Target, a bacterial MIP18 family-like domain-containing protein: MCLTRETVIERLKEVYDPELGVNVVDLGLIYRMDIKNGHIFIEMTLTTPGCPLHDTIVNGVKAALSSLPSVESVEVDVVWDPPWTPEKISPEGREWLGF

Starting design, an 89-residue minibinder: SSVAEIWFVIEVKRTIRLMRMLKDVTPELRREAEELEREVMRRLKERDYADKLPEAMRVLAEANRMMRNGVSALTVVRETRRKLLRIFQ

In silico complex, binder last:
């Protein structure tokens, strides 16, 4: 069980925005992912600043990644620049939204 | 699917969620809000409403304003439903 970018991405696809019903990867919320020696750093955004689901989504990311084998730490940094736009949604994410 | 349509979908889902969480919402009104979301999504898939989206966004902005100002769940849900379904007829 290797801690790889693919493994991390697969786990992140299990974390959903509960209002939209689309995972954080397919929504295009993950801006940066660094993995080194069991330490995971995530730079991410949210669809709307001040969203009441901010903590729910961020804590969901931390919990999901912390459950992976060989993970020593998870750091999540929420950024607002560049602002998220719907163009960041993947083709799969658009399909889940009904497009 | 335009960028404007995706933004509208995001905003309608957010507004409906807030309606369902109103302190005075009844189970009947909660179901009406859920049905409204499904109906709007269905109509968006059946026709191009691009020229109506600015008006529809204003209806959602009004709904959010009503909720911030303590307007009853009955009024918020049913007035928003009436206005959105008229736009997406």

The site had a largely nonpolar part, formed by target L20, W84 and F99 in loops and P86 in a helix, and an acidic loop carrying target D17 and E19. The binder met it mainly with its first helix, while its second helix reached target G98.

All structures and binding outcomes here were predicted by computation, and none came from an assay. Each mutation was made in the binder and judged against the working design, meaning the best one up to that point.

## Mutant 1: K13W

Binder K13, in the first helix, only grazed target E19 and L20. K13W was a predicted loss for binding. The mutant could not be placed reliably on the target, so the cause remained open, although a rigid indole may have been harder to accommodate than a flexible lysine.

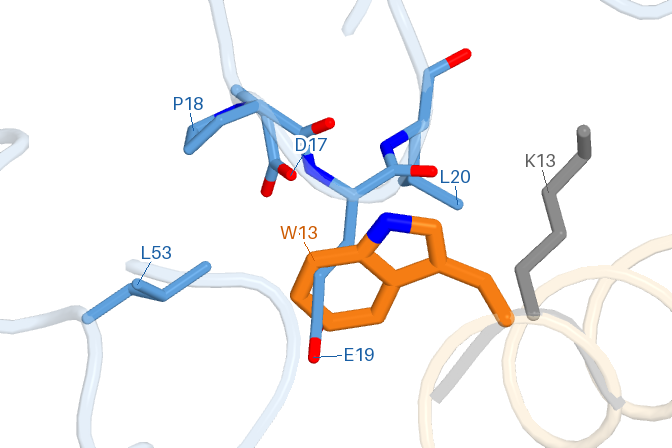
K13W laid onto the earlier pose near target E19 and L20, with the old side chain gray, the new one orange and target residues blue. These views use one predicted model apiece and draw its polar contacts as dashes; a bond that most other predictions lack is treated as absent in the text.

## Mutant 2: I10Y

Binder I10, also in the first helix, rested against target L20 and W84. The modelled interface after I10Y was plausibly less stable. No dependable pose emerged, but tyrosine's ring and hydroxyl may have been too bulky or too polar for this hydrophobic spot.

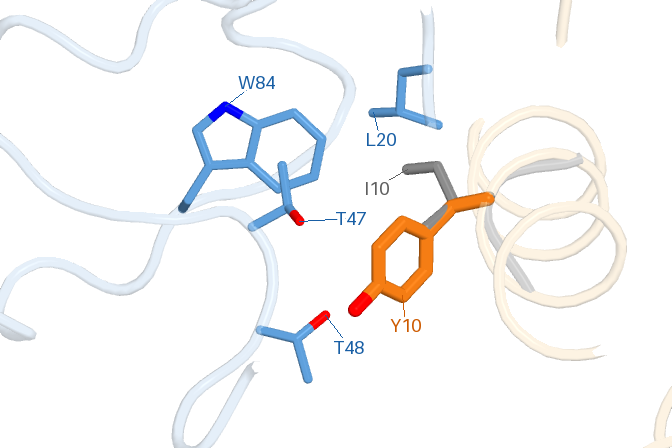
I10Y superimposed on the earlier pose, with target L20, T47, T48 and W84.

## Mutant 3: K45S

Binder K45 reached from the second helix to target G98. The K45S mutant had a predicted affinity similar to the working design's and was not kept. Its placement was uncertain, but the tolerance of a short, neutral serine suggested that the lysine contributed little.

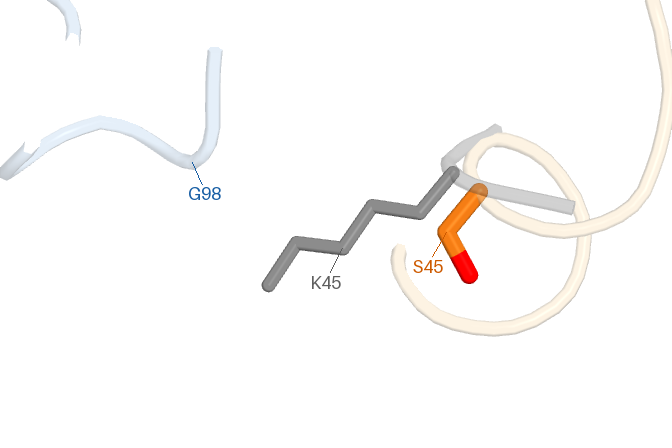
K45S beside target G98.

## Mutant 4: R17K

Binder R17, in the first helix, lay against target E19 and formed a salt bridge with it. R17K was predicted to be binding-neutral and was set aside. Lysine still touched target E19 but made no salt bridge, which suggested that this particular charge pair was dispensable.

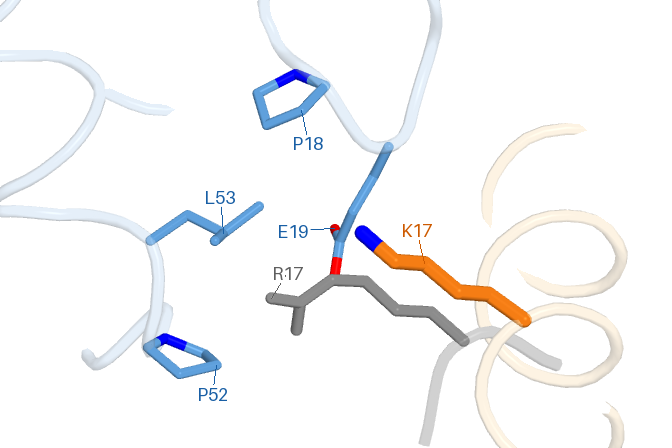
R17K with target P18, E19, P52 and L53.

## Mutant 5: E5Q

Binder E5, early in the first helix, leaned on target F99. After E5Q, the computed interface was plausibly as stable as before, and E5 stayed. Glutamine kept the contact, which probably depended more on the shape of the side chain than on its charge.

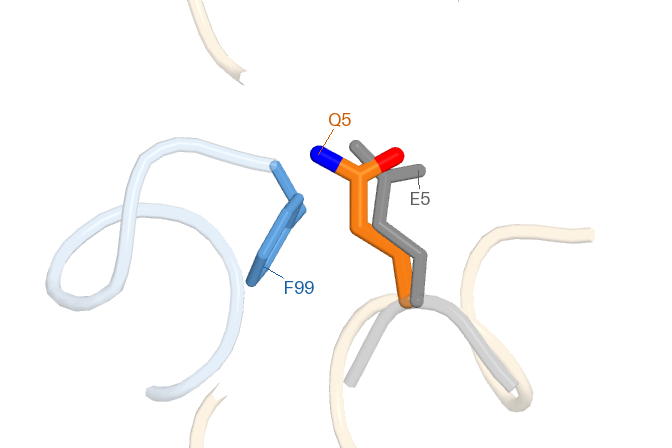
E5Q next to target F99.

## Mutant 6: V3A

Binder V3, near the start of the first helix, touched target P86 and E87. Predicted affinity for the V3A mutant was about level with the working design, which remained unchanged. No trustworthy pose was available, but valine's two extra methyl groups appeared to add little.

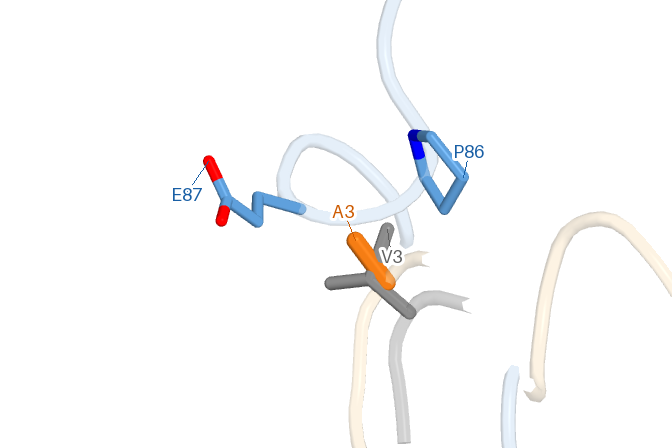
V3A with target P86 and E87.

## Mutant 7: I10N

Asparagine replaced the binder isoleucine that contacted target L20 and W84. I10N was a computed loss for binding. The new contacts could not be assigned with confidence. A polar amide would probably have given up favorable interactions with water for little return between those hydrophobic side chains.

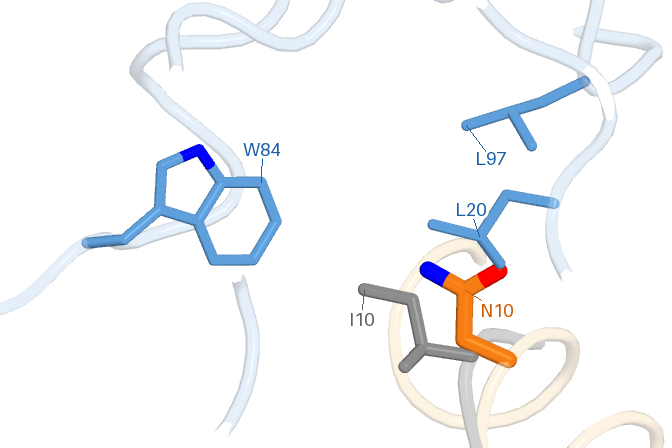
I10N laid onto the earlier pose, with target L20, W84 and L97.

## Mutant 8: I10E

This mutation put a negative charge where binder I10 met target L20 and W84. The predicted interface after I10E was plausibly less stable. The pose was again unreliable, but burying a carboxylate is generally costly. Together with tyrosine and asparagine, glutamate pointed to a need for a nonpolar side chain of moderate size.

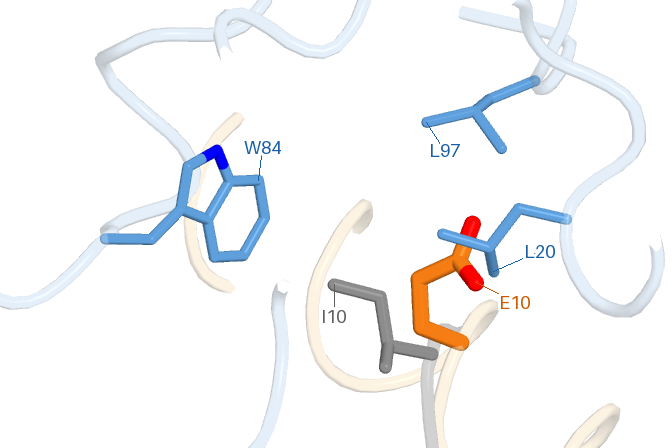
I10E superimposed on the earlier pose, with target L20, W84 and L97.

## Mutant 9: I6M

Binder I6, in the first helix, sat against target P86 and F99. The I6M mutant had higher predicted affinity and became the working design.

Methionine kept both partners, and the changes appeared elsewhere. Binder I10 reached target F99, binder R14 hydrogen-bonded to target T47, and binder R17 touched target P18. Binder V3 and E5 lost contact with target P86 and F99, respectively. The flexible, unbranched methionine may have let the helix settle more favorably along the site.

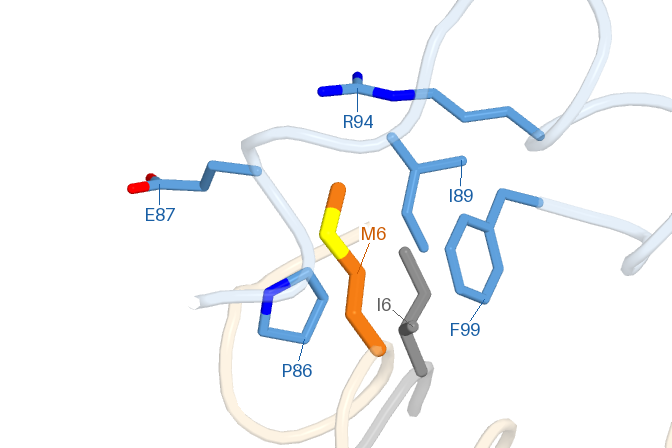
I6M among target P86, I89, R94 and F99.

## Mutant 10: R17Q

Binder R17 now lay on target P18 and E19 and hydrogen-bonded to their backbone. R17Q was neutral for predicted binding and was not carried forward. Glutamine retained only a contact with target E19, so neither the charge nor those hydrogen bonds seemed to bring much net benefit.

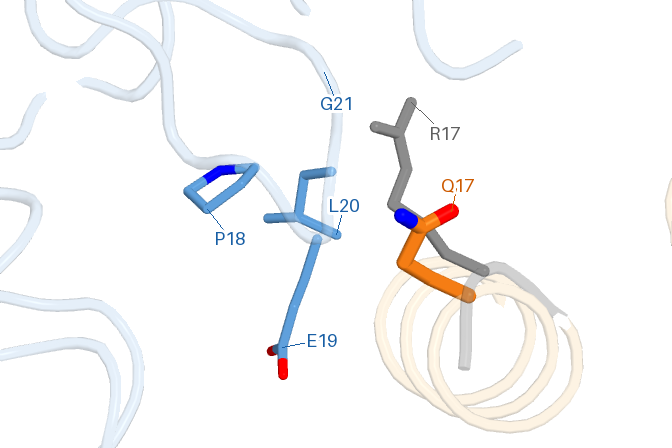
R17Q beside target P18, E19, L20 and G21.

## Mutant 11: M41Y

Binder M41, in the second helix, rested on target G98. After M41Y, the modelled interface was plausibly less stable. Tyrosine made no consistent target contact, and binder R17 lost target P18, although binder I10 gained target P86. The stiff ring may have been unable to follow the target backbone as methionine had.

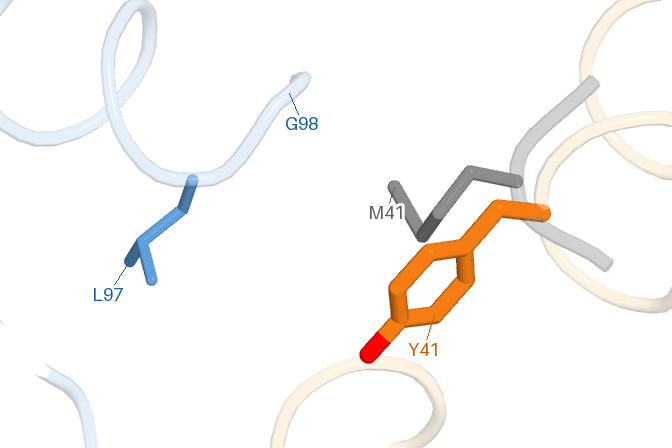
M41Y near target L97 and G98.

## Mutant 12: R17F

Phenylalanine replaced binder R17, which touched target P18 and E19 and hydrogen-bonded to their backbone. R17F was a predicted gain for binding and joined I6M in the working design.

The ring lay against both target residues without hydrogen bonds, while binder I10 lost contact with target F99. Since arginine, lysine and glutamine had behaved alike, this position probably rewarded a broad nonpolar face against the proline more than it rewarded polar bonds.

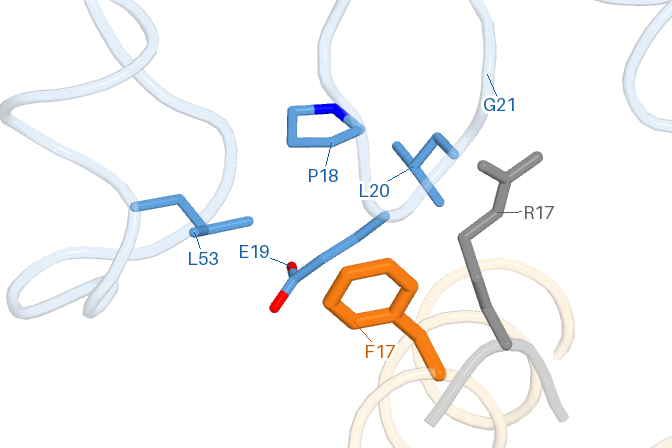
R17F with target P18, E19, L20 and L53.

## Mutant 13: L18R

Binder L18, in the first helix, made only glancing contact with target E19. The L18R mutant exceeded the working design in predicted affinity and replaced it.

Arginine lay along target E19 and formed a salt bridge with it. Binder R14 gained a salt bridge to target D17 and a contact with target L20, and binder I10 regained target F99, while binder W7 lost target T85. The added charge probably complemented the acidic loop and may have helped to position binder R14, one helical turn away.

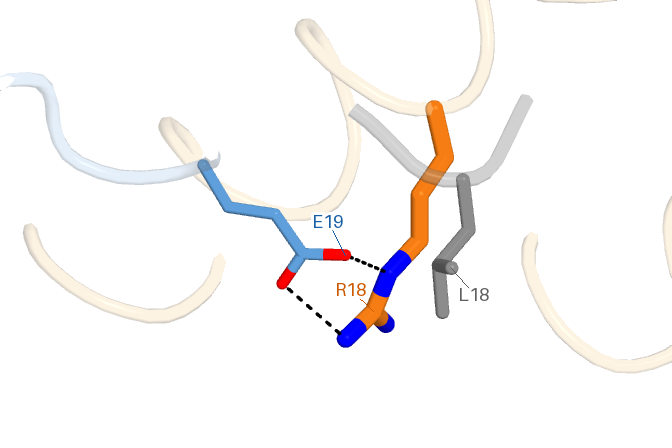
L18R beside target E19.

## Mutant 14: R18K

Lysine kept the positive charge of binder R18, which touched target E19 and formed a salt bridge with it. The computed interface after R18K was plausibly less stable. Lysine scarcely reached target E19, and binder R14 lost its bridge to target D17 and its contact with target L20. Charge alone seemed insufficient without arginine's reach and broad guanidinium group.

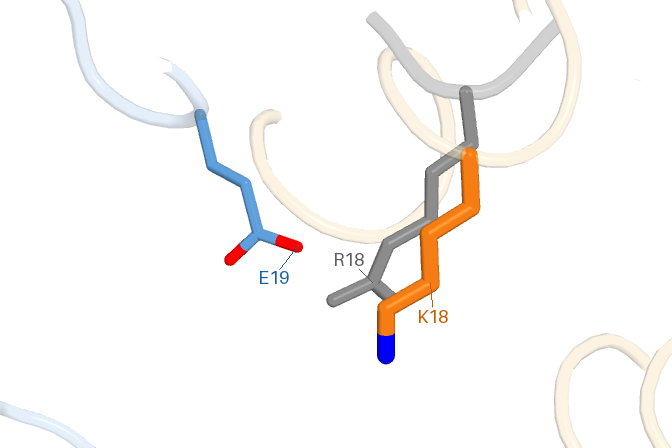
R18K next to target E19.

## Mutant 15: I10L

Binder I10 by now touched target L20, W84, P86 and F99. I10L was a computed gain for binding and was carried forward.

Leucine preserved those contacts and added target I89 and L97. The two side chains are isomers, so the gain probably came from shape. Branching one carbon farther from the backbone may have filled the hydrophobic patch better, without the polarity or bulk of the earlier replacements.

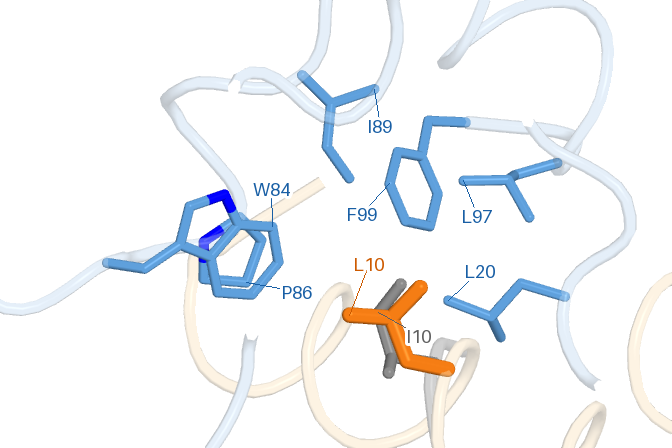
I10L among target L20, W84, P86, I89, L97 and F99.

## Mutant 16: M6I

This mutation restored the starting residue at binder position 6, where methionine contacted target P86 and F99. The M6I mutant had lower predicted affinity than the working design.

Isoleucine kept both partners, and binder S1, V3 and K45 gained contacts with target F99, P86 and G98, respectively. However, binder L10 lost target P86 and F99, and binder K13 lost a hydrogen bond to the backbone of target L97. Isoleucine seemed to favor peripheral contacts at the expense of central ones, consistent with the result for I6M.

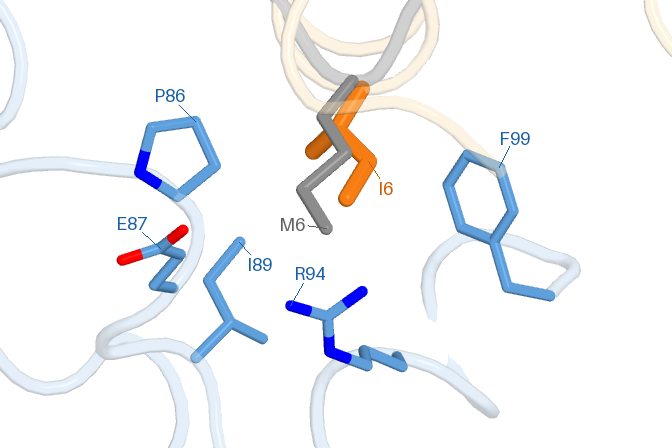
M6I with target P86, I89, R94 and F99.

## Mutant 17: R18Y

Tyrosine replaced binder R18, a salt-bridge partner of target E19. After R18Y, the predicted interface was plausibly less stable. Tyrosine touched target E19 and hydrogen-bonded to it, and binder F17 gained target L53, but binder R14 again lost its bridge to target D17 and its contact with target L20. A neutral hydrogen bond apparently could not stand in for the network made by the two arginines.

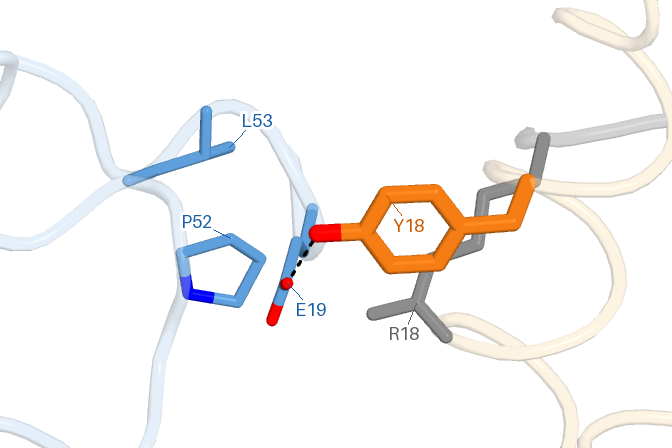
R18Y near target E19, P52 and L53.

## The final design and the target's preferences

The best design was mutant 15, which carried I6M, I10L, R17F and L18R. It was predicted to bind far better than the starting design, and its interface was modelled with confidence.

Final sequence: SSVAEMWFVLEVKRTIFRMRMLKDVTPELRREAEELEREVMRRLKERDYADKLPEAMRVLAEANRMMRNGVSALTVVRETRRKLLRIFQ

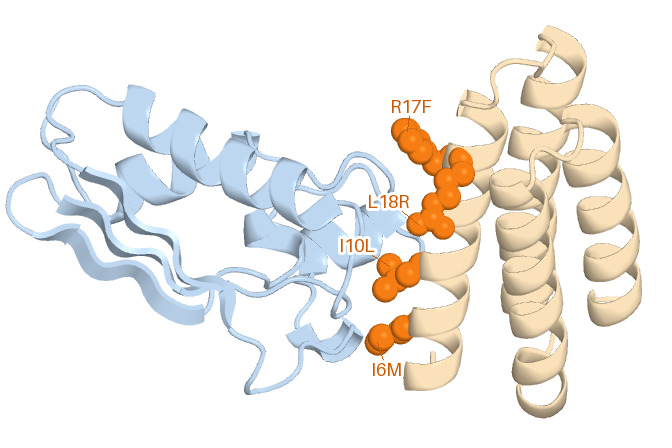
The whole final complex, with the target pale blue, the binder pale orange and the side chains changed by I6M, I10L, R17F and L18R as orange spheres.

The predictions favored a first helix that matched both parts of the site. On the nonpolar part, they preferred leucine at binder position 10, among target L20, W84, P86, I89, L97 and F99, and flexible methionine at position 6. Binder W7 and V9 added contacts there, though neither was varied. At the acidic loop, they preferred phenylalanine at binder position 17, against target P18 and E19, and arginine at position 18. Binder R14, also never varied, bridged target D17 and E19 and hydrogen-bonded to target T47.

Binder positions 3, 5 and 45 each tolerated the one mutation tried. The predictions argued against polar, charged or bulky residues at binder position 10, isoleucine at 6, lysine or tyrosine in place of arginine at 18, and large aromatic rings in place of the flexible K13 and M41.